A proline lying between two closely spaced cysteines marks this site on a glutaredoxin domain-containing protein from Saccharomycetaceae. The binder is an 88-residue miniprotein. All structures and binding outcomes here are computed, and none is measured.

Target sequence: MSTVADYELKAKELISSNKFFQLIANWCPDCQYTNSILTKFDVLQRFKTLDIGDLPKDEQETWRVAFKNVTGSRNLPTIFIDGRIWATETEIHNCEDGNVLPAKFKEAGLL

Starting binder: NNNEIAKHIELEFKLYVNVAGEIRVLTVKVTSVEELERKMDKLREEAKKELREKGKEELLEDVDEQFKKALKKTIIRFRRRLRIALAQ

Folding the sequences together gives this model.
């Protein structure tokens, strides 16, 4: 039986092994928004994506607890670049409202 | 004197709202928080009417919560964008 500690190891591996990684769930409107932004900039395909939305509810919660324990964040979405939290939905929305999305993406190496 | 009426700033928002497990994309154009609240309430009640007609009353509370979350975020964004627009 998998434990939270097993999920934490997997979360660390996903974050460390992929320059661009995101944790999402397909039922989450914030995830749909940020994916629409990544698609608009033609960078979504550069991301390794863990989508937990089709997993059993208790497993979704275990993943979210594991990411919180490893990174401090259980938010959906959480976007990681170079092994670090780079953005959640709020930061992306703020950048869009301020018209600085291209600059933010360029700084991140996405453009 | 109609000068203040002519200065209505209309802001458009594309919203993503989870309604009974499906994400709906909704567009609203509004000049005030009060108008935003009215339009969002109408969309929420329309969604709830659809669920009642399908016999899915158990999902109504979730729809209320999803629209409440979307409204709170959009009010914050409306105020931010209005302030930016007024600063020119």
């Amino acid at each position: 039986m998998s434990t939270v500690a097993d999920y934490e190891l997997k979360a660390k591996e996903l974050i460390s092994s992929n320059k661009f990684f995101q944790l999402i769930a397909n039922w989450c409107p914030d995830c749909q928004y940020t994916n629409s932004i990544l698609t608009k900039f033609d960078v979504l395909q550069r991301f390794k994506t863990l989508d937990i939305g089709d997993l059993p509810k208790d497993e979704q919660e275990t993943w979210r607890v594991a990411f919180k324990n490893v990174t401090g964040s259980r938010n959906l979405p959480t976007i990681f670049i170079d092994g670090r939290i780079w953005a959640t939905e709020t930061e992306i929305h703020n950048c869009e409202d301020g018209n600085v999305l291209p600059a933010k993406f360029k700084e991140a190496g996405l453009l | 004197n109609n000068n203040e009426i002519a200065k209505h700033i209309e802001l458009e928002f594309k919203l993503y709202v989870n309604v009974a497990g499906e994400i709906r994309v909704l567009t609203v154009k509004v000049t005030s928080v009060e108008e935003l609240e009215r339009k969002m309430d109408k969309l929420r009640e329309e969604a709830k009417k659809e669920l009642r007609e399908k016999g899915k009353e158990e999902l109504l509370e979730d729809v209320d919560e999803q629209f409440k979350k979307a409204l709170k975020k959009t009010i914050i964004r409306f105020r931010r964008r209005l302030r930016i627009a007024l600063a020119q």

The binder's first two strands cover that proline, P29, and nearby W27, Q32 and Y33. Its third helix faces the target's D30, E89, H93 and D97. Each round modifies the incumbent, the best design so far.

Round 1 is Y16W/V25I/K73R. On strand 1, Y16 packs against the target's P29, Q32 and Y33 and hydrogen-bonds to S36. On helix 3, K73 pairs with the target's D30 and E89, while V25 on strand 2 has no steady contact. The substitutions leave the predicted hold about as it was, and the starting design stays. Tryptophan keeps the packing but loses the S36 bond, and arginine preserves the charge pairing.

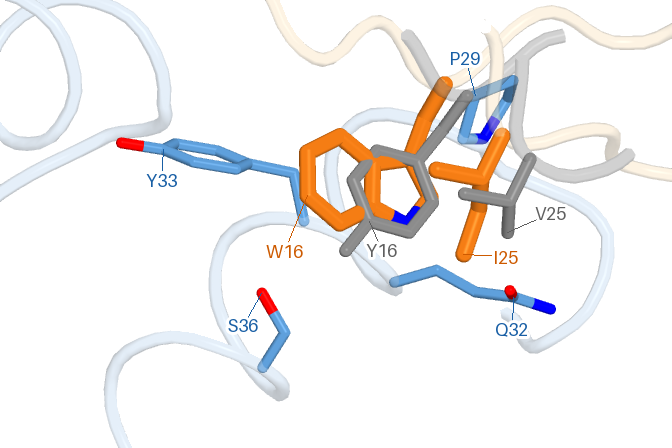
Y16W/V25I near target P29, Q32, Y33 and S36, with old side chains gray, new ones orange and target residues blue. Here and below, any dashes link polar atoms that lie close in one sampled model; a bond that most other predictions lack is treated as absent in the text.

Round 2 is V17L/I23M/L43M/R80N. I23 on strand 2 rests on the target's Q32, V17 grazes P29, R80 on helix 3 brushes N94 and D97, and L43 on helix 2 is off the interface. This binder is predicted to engage about as tightly as the incumbent, which stays. M23 also packs on P29, N80 only grazes N94, and the binder's R81 gains a salt bridge to D97, all without net benefit.

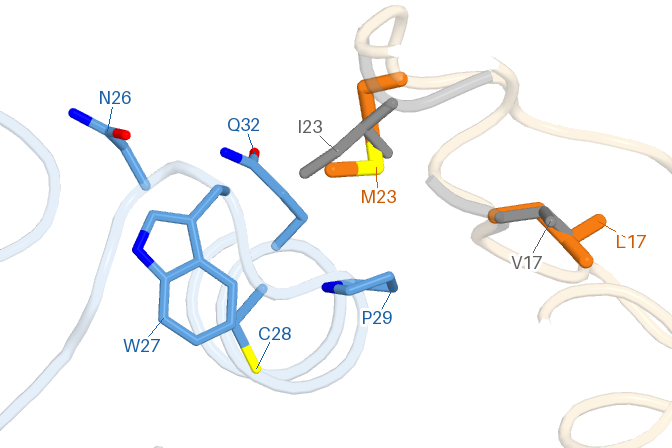
I23M/V17L near target W27, P29 and Q32.

Round 3 is L11F/N18R/K73R/I76K. On strand 1, N18 hydrogen-bonds to the backbone of the target's W27 and packs on P29. K73 bridges D30 and E89, while L11 and I76 make no steady contact. In the model, the set seems to help binding, and it becomes the incumbent. R18 barely reaches W27 and P29, but R73 adds packing on E89, and the binder's R77 and R81 gain salt bridges to E96 and D97 respectively. Better pairing with this acidic face may explain the gain, though no single substitution can be credited.

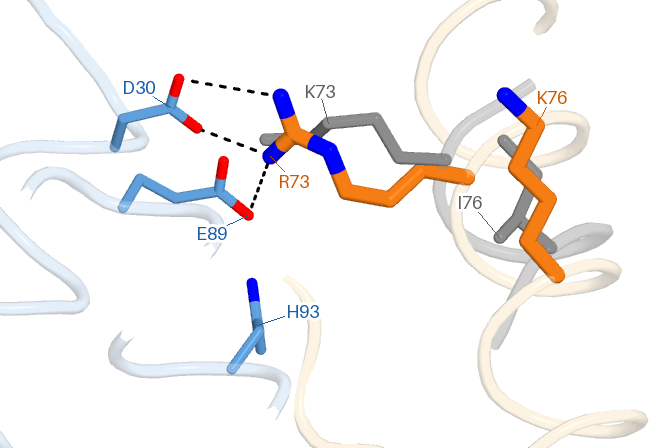
K73R/I76K near target D30, E89 and H93.

Round 4 is I23A/R73K/R81S. I23 lies against the target's P29 and Q32, R73 pairs with D30 and E89, and R81 on helix 3 with D97. The predictions suggest this binder may well bind far less avidly, and it is dropped. The model cannot place it reliably, so its contacts are unknown. Losing nonpolar bulk on the strand and a positive charge on the helix plausibly loosens both sides of the interface.

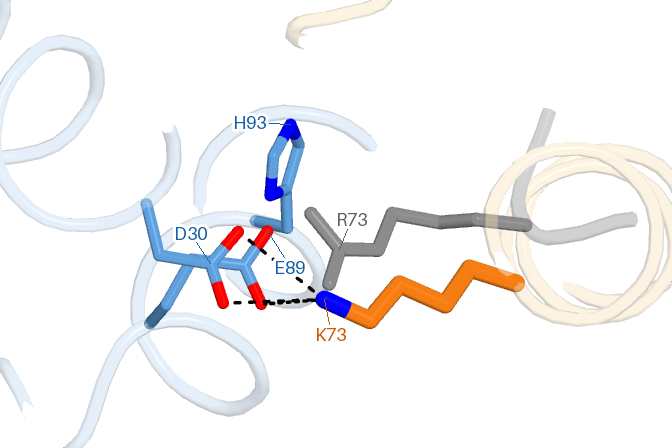
R73K near target D30, E89 and H93.

Round 5 is Y16W/V30A/A70L. Y16 sits on the target's P29, Q32 and Y33 and bonds to S36, while V30 on strand 2 and A70 on helix 3 have no steady contact. By the calculation, this is likely a large improvement, and it becomes the incumbent. W16 packs on the same residues without the S36 bond, A30 and L70 stay off the target, and the salt bridges gained in round 3 disappear. These contacts do not explain the gain. The broader ring may cover the patch better, but Y16W brought no net benefit in round 1, so the surrounding substitutions probably matter.

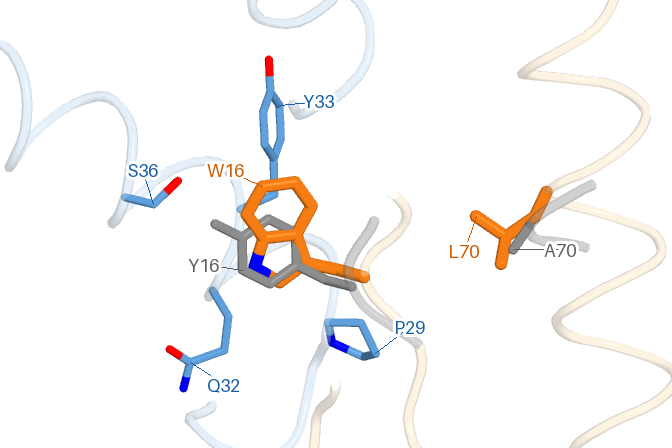
Y16W/A70L near target P29, Q32, Y33 and S36.

Round 6 is W16F/V17W/R18F/I23T. In the incumbent, W16 covers the target's P29, Q32 and Y33, V17 grazes P29, R18 bonds to the W27 backbone, and I23 packs on W27, P29 and Q32. The model says the set greatly weakens the interface, and it is discarded. No dependable arrangement emerges. Phenylalanine cannot supply R18's hydrogen bond, and the other substitutions probably disturb the fit around the proline.

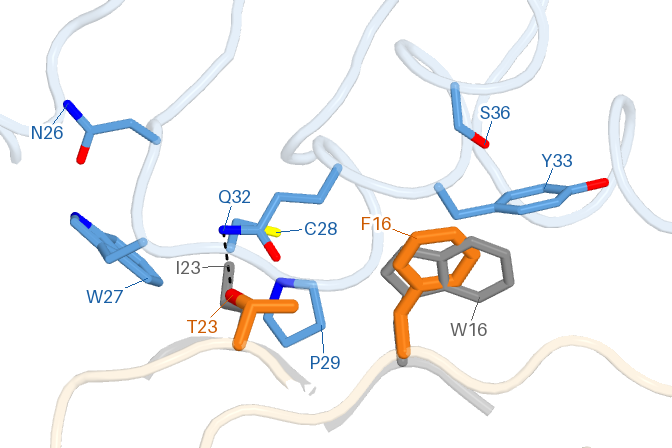
W16F/I23T near target W27, P29, Q32 and Y33.

Round 7 is W16Y/R73K/I84R. W16 occupies the target's proline patch, R73 pairs with D30 and E89, and I84 on helix 3 skims D97 and G98. The substitutions leave the predicted hold far looser, so the incumbent stays. Y16 regains the S36 bond, R84 bonds to the G98 backbone, and the binder's R80 bonds to N94. K73 keeps the salt bridges but loses the packing on E89. The added hydrogen bonds apparently cannot offset what is lost.

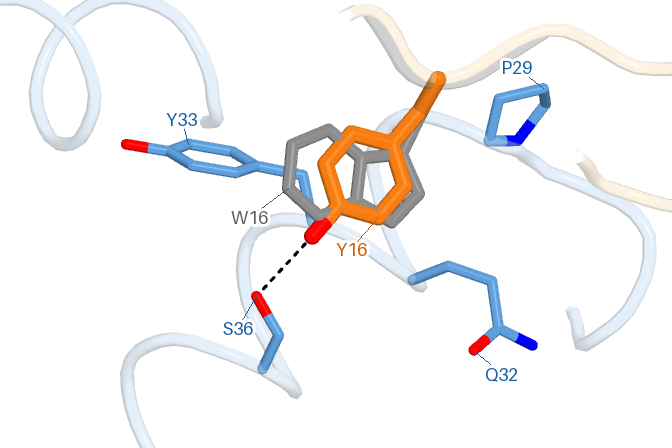
W16Y near target P29, Q32, Y33 and S36.

Round 8 is E10K/W16Y/T27V/R73K. W16 again starts on the target's proline patch and R73 on D30 and E89, while E10 in a loop and T27 on strand 2 lack steady contacts. This binder is predicted to engage far less tightly than the incumbent and is set aside. Y16 and K73 behave as in round 7, and K10 and V27 stay off the target. The shared reversions suggest that this background needs W16, R73 or both.

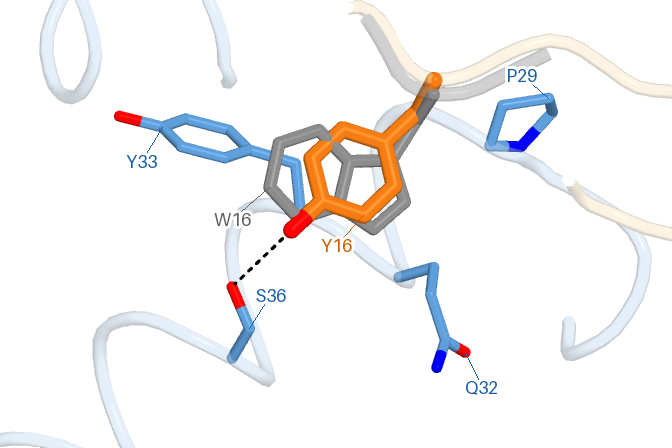
W16Y beside target P29, Q32, Y33 and S36.

Round 9 is R18I/R73H/R77N/R80S. R18 bonds to the target's W27 backbone. Along helix 3, R73 pairs with D30 and E89, R77 bonds to and packs on H93 while bridging to D97, and R80 rests on N94. In the model, the set seems to hurt binding badly, and it is not kept. Its placement is uncertain. The shorter, largely neutral replacements probably leave the target's carboxylates short of partners.

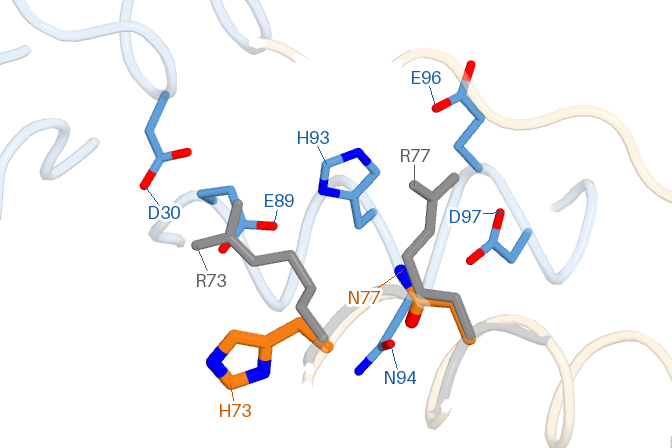
R73H/R77N overlaid on the earlier design's pose, near target D30, E89, H93 and D97.

Round 10 is R18A/R77I/R81M/I84A. R18 bonds to the target's W27, R77 holds H93 and D97, R81 packs on D97, and I84 skims D97 and G98. As modelled, this binder may well bind far less avidly, so the incumbent stands. No convincing complex is found. Nonpolar side chains offer neither hydrogen bonds nor countercharge, which likely suits this polar surface poorly.

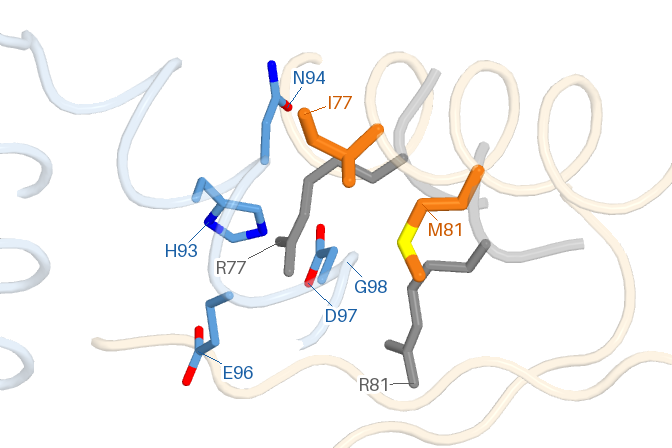
R77I/R81M near target H93, E96 and D97.

Round 11 is W16M/I23G/R81N. W16 and I23 share the target's P29 and Q32, and R81 lies against D97. The computed result is likely a major setback, and the variant is dropped. Its binding geometry is unresolved. Methionine lacks the flat ring, and glycine removes a side chain and can destabilize a strand, so the cover over the proline probably suffers.

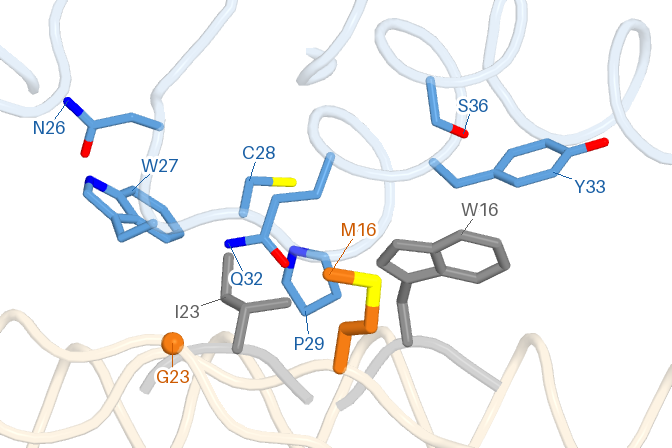
W16M/I23G near target W27, P29, Q32 and Y33.

Round 12 is W16L/R73K/R81H. W16 packs on the target's P29, Q32 and Y33, R73 pairs with D30 and E89, and R81 touches D97. The model says the set sharply weakens the interface, and the incumbent remains. There is no trustworthy pose to inspect. Keeping position 16 nonpolar and 73 positive seems insufficient, although R81H may also contribute.

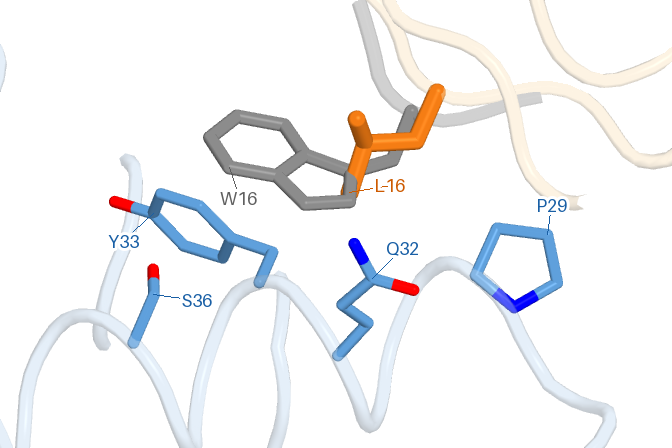
W16L near target P29, Q32, Y33 and S36.

Round 13 is W16E/R77M/I84A. W16 covers the target's proline patch, R77 engages H93 and D97, and I84 lightly touches D97 and G98. The substitutions leave the predicted hold much looser and are discarded. The model settles on no clear orientation. Glutamate would put a negative charge near the target's D30, while methionine cannot pair with D97.

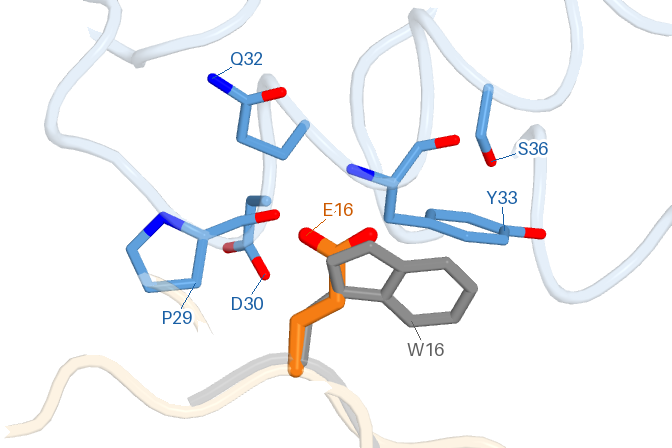
W16E overlaid on the earlier design's pose, near target P29, D30, Q32 and Y33.

Round 14 is R73K/R77S/R81Y, all on helix 3. R73 meets the target's D30 and E89, R77 meets H93 and D97, and R81 rests on D97. This binder is predicted to engage far less tightly than the incumbent, which stays. It cannot be positioned with confidence. Since the strand residues are unchanged, they appear unable to carry the interface alone.

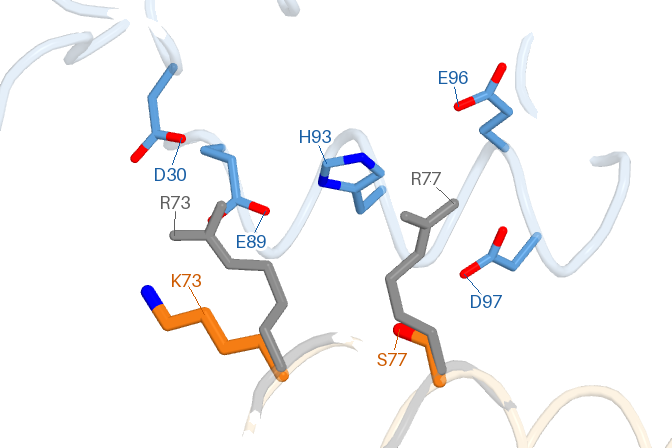
R73K/R77S overlaid on the earlier design's pose, near target D30, E89, H93 and D97.

Round 15 is R18Y/R73H/R81H. R18 bonds to the target's W27 backbone, R73 bridges D30 and E89, and R81 packs on D97. In the model, the set seems to hurt binding severely, and it is left behind. Its contacts cannot be read reliably. Histidine is shorter than arginine and mostly uncharged at neutral pH, so it probably pairs poorly with these acids.

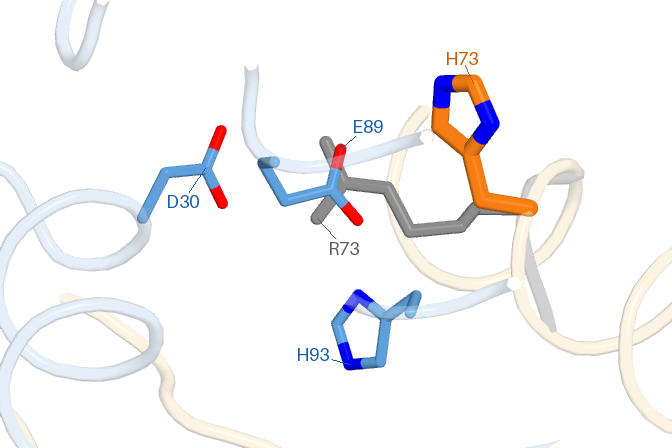
R73H overlaid on the earlier design's pose, near target D30, E89 and H93.

Round 16 is W16M/I23Y/R73K/R81Y. W16 and I23 pack around the target's P29, R73 pairs with D30 and E89, and R81 lies on D97. By prediction, this binder may well bind far less avidly, and it is not adopted. No pose is well supported. A ring at 23 apparently does not compensate for losing the one at 16, though the helix substitutions cloud that reading.

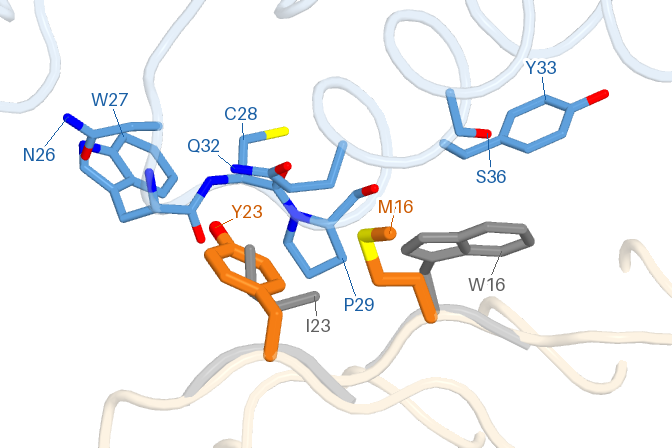
W16M/I23Y overlaid on the earlier design's pose, near target W27, P29, Q32 and Y33.

The best design overall comes from round 5 and carries L11F/Y16W/N18R/V30A/A70L/K73R/I76K. It has a confidently modelled interface and is predicted to bind far better than the start.

Final binder: NNNEIAKHIEFEFKLWVRVAGEIRVLTVKATSVEELERKMDKLREEAKKELREKGKEELLEDVDEQFKKLLKRTIKRFRRRLRIALAQ

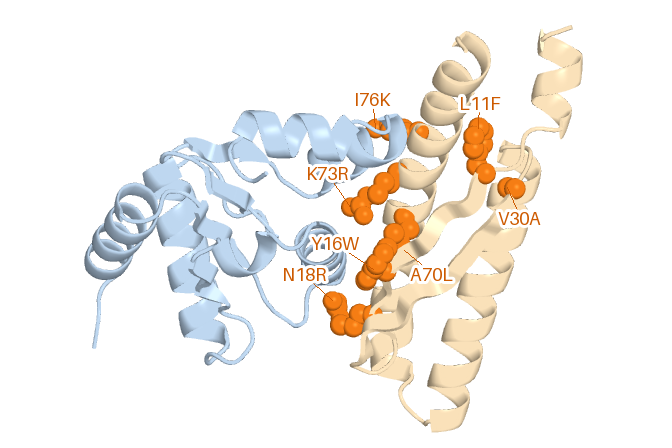
The final complex, with the target pale blue, the binder pale orange and side chains that differ from the start as orange spheres.

The predictions favor a binder that covers the target's proline patch and sets positive charge against its acids, though no substitution is tested alone. On the strands, that means tryptophan at 16 over P29, Q32 and Y33, a sizeable nonpolar residue such as isoleucine at 23, and a hydrogen-bond donor at 18 for the W27 backbone. On helix 3, it means arginine at 73 for D30 and E89, at 77 for H93 and D97, and at 81 against D97. The binder's K69 also pairs with D30, and R80 packs on N94, although a variant replacing R80 fares no worse in round 2. The models argue against shrinking 16 or 23, placing an acid near D30, neutralizing 73, 77 or 81, and giving up packing for extra hydrogen bonds.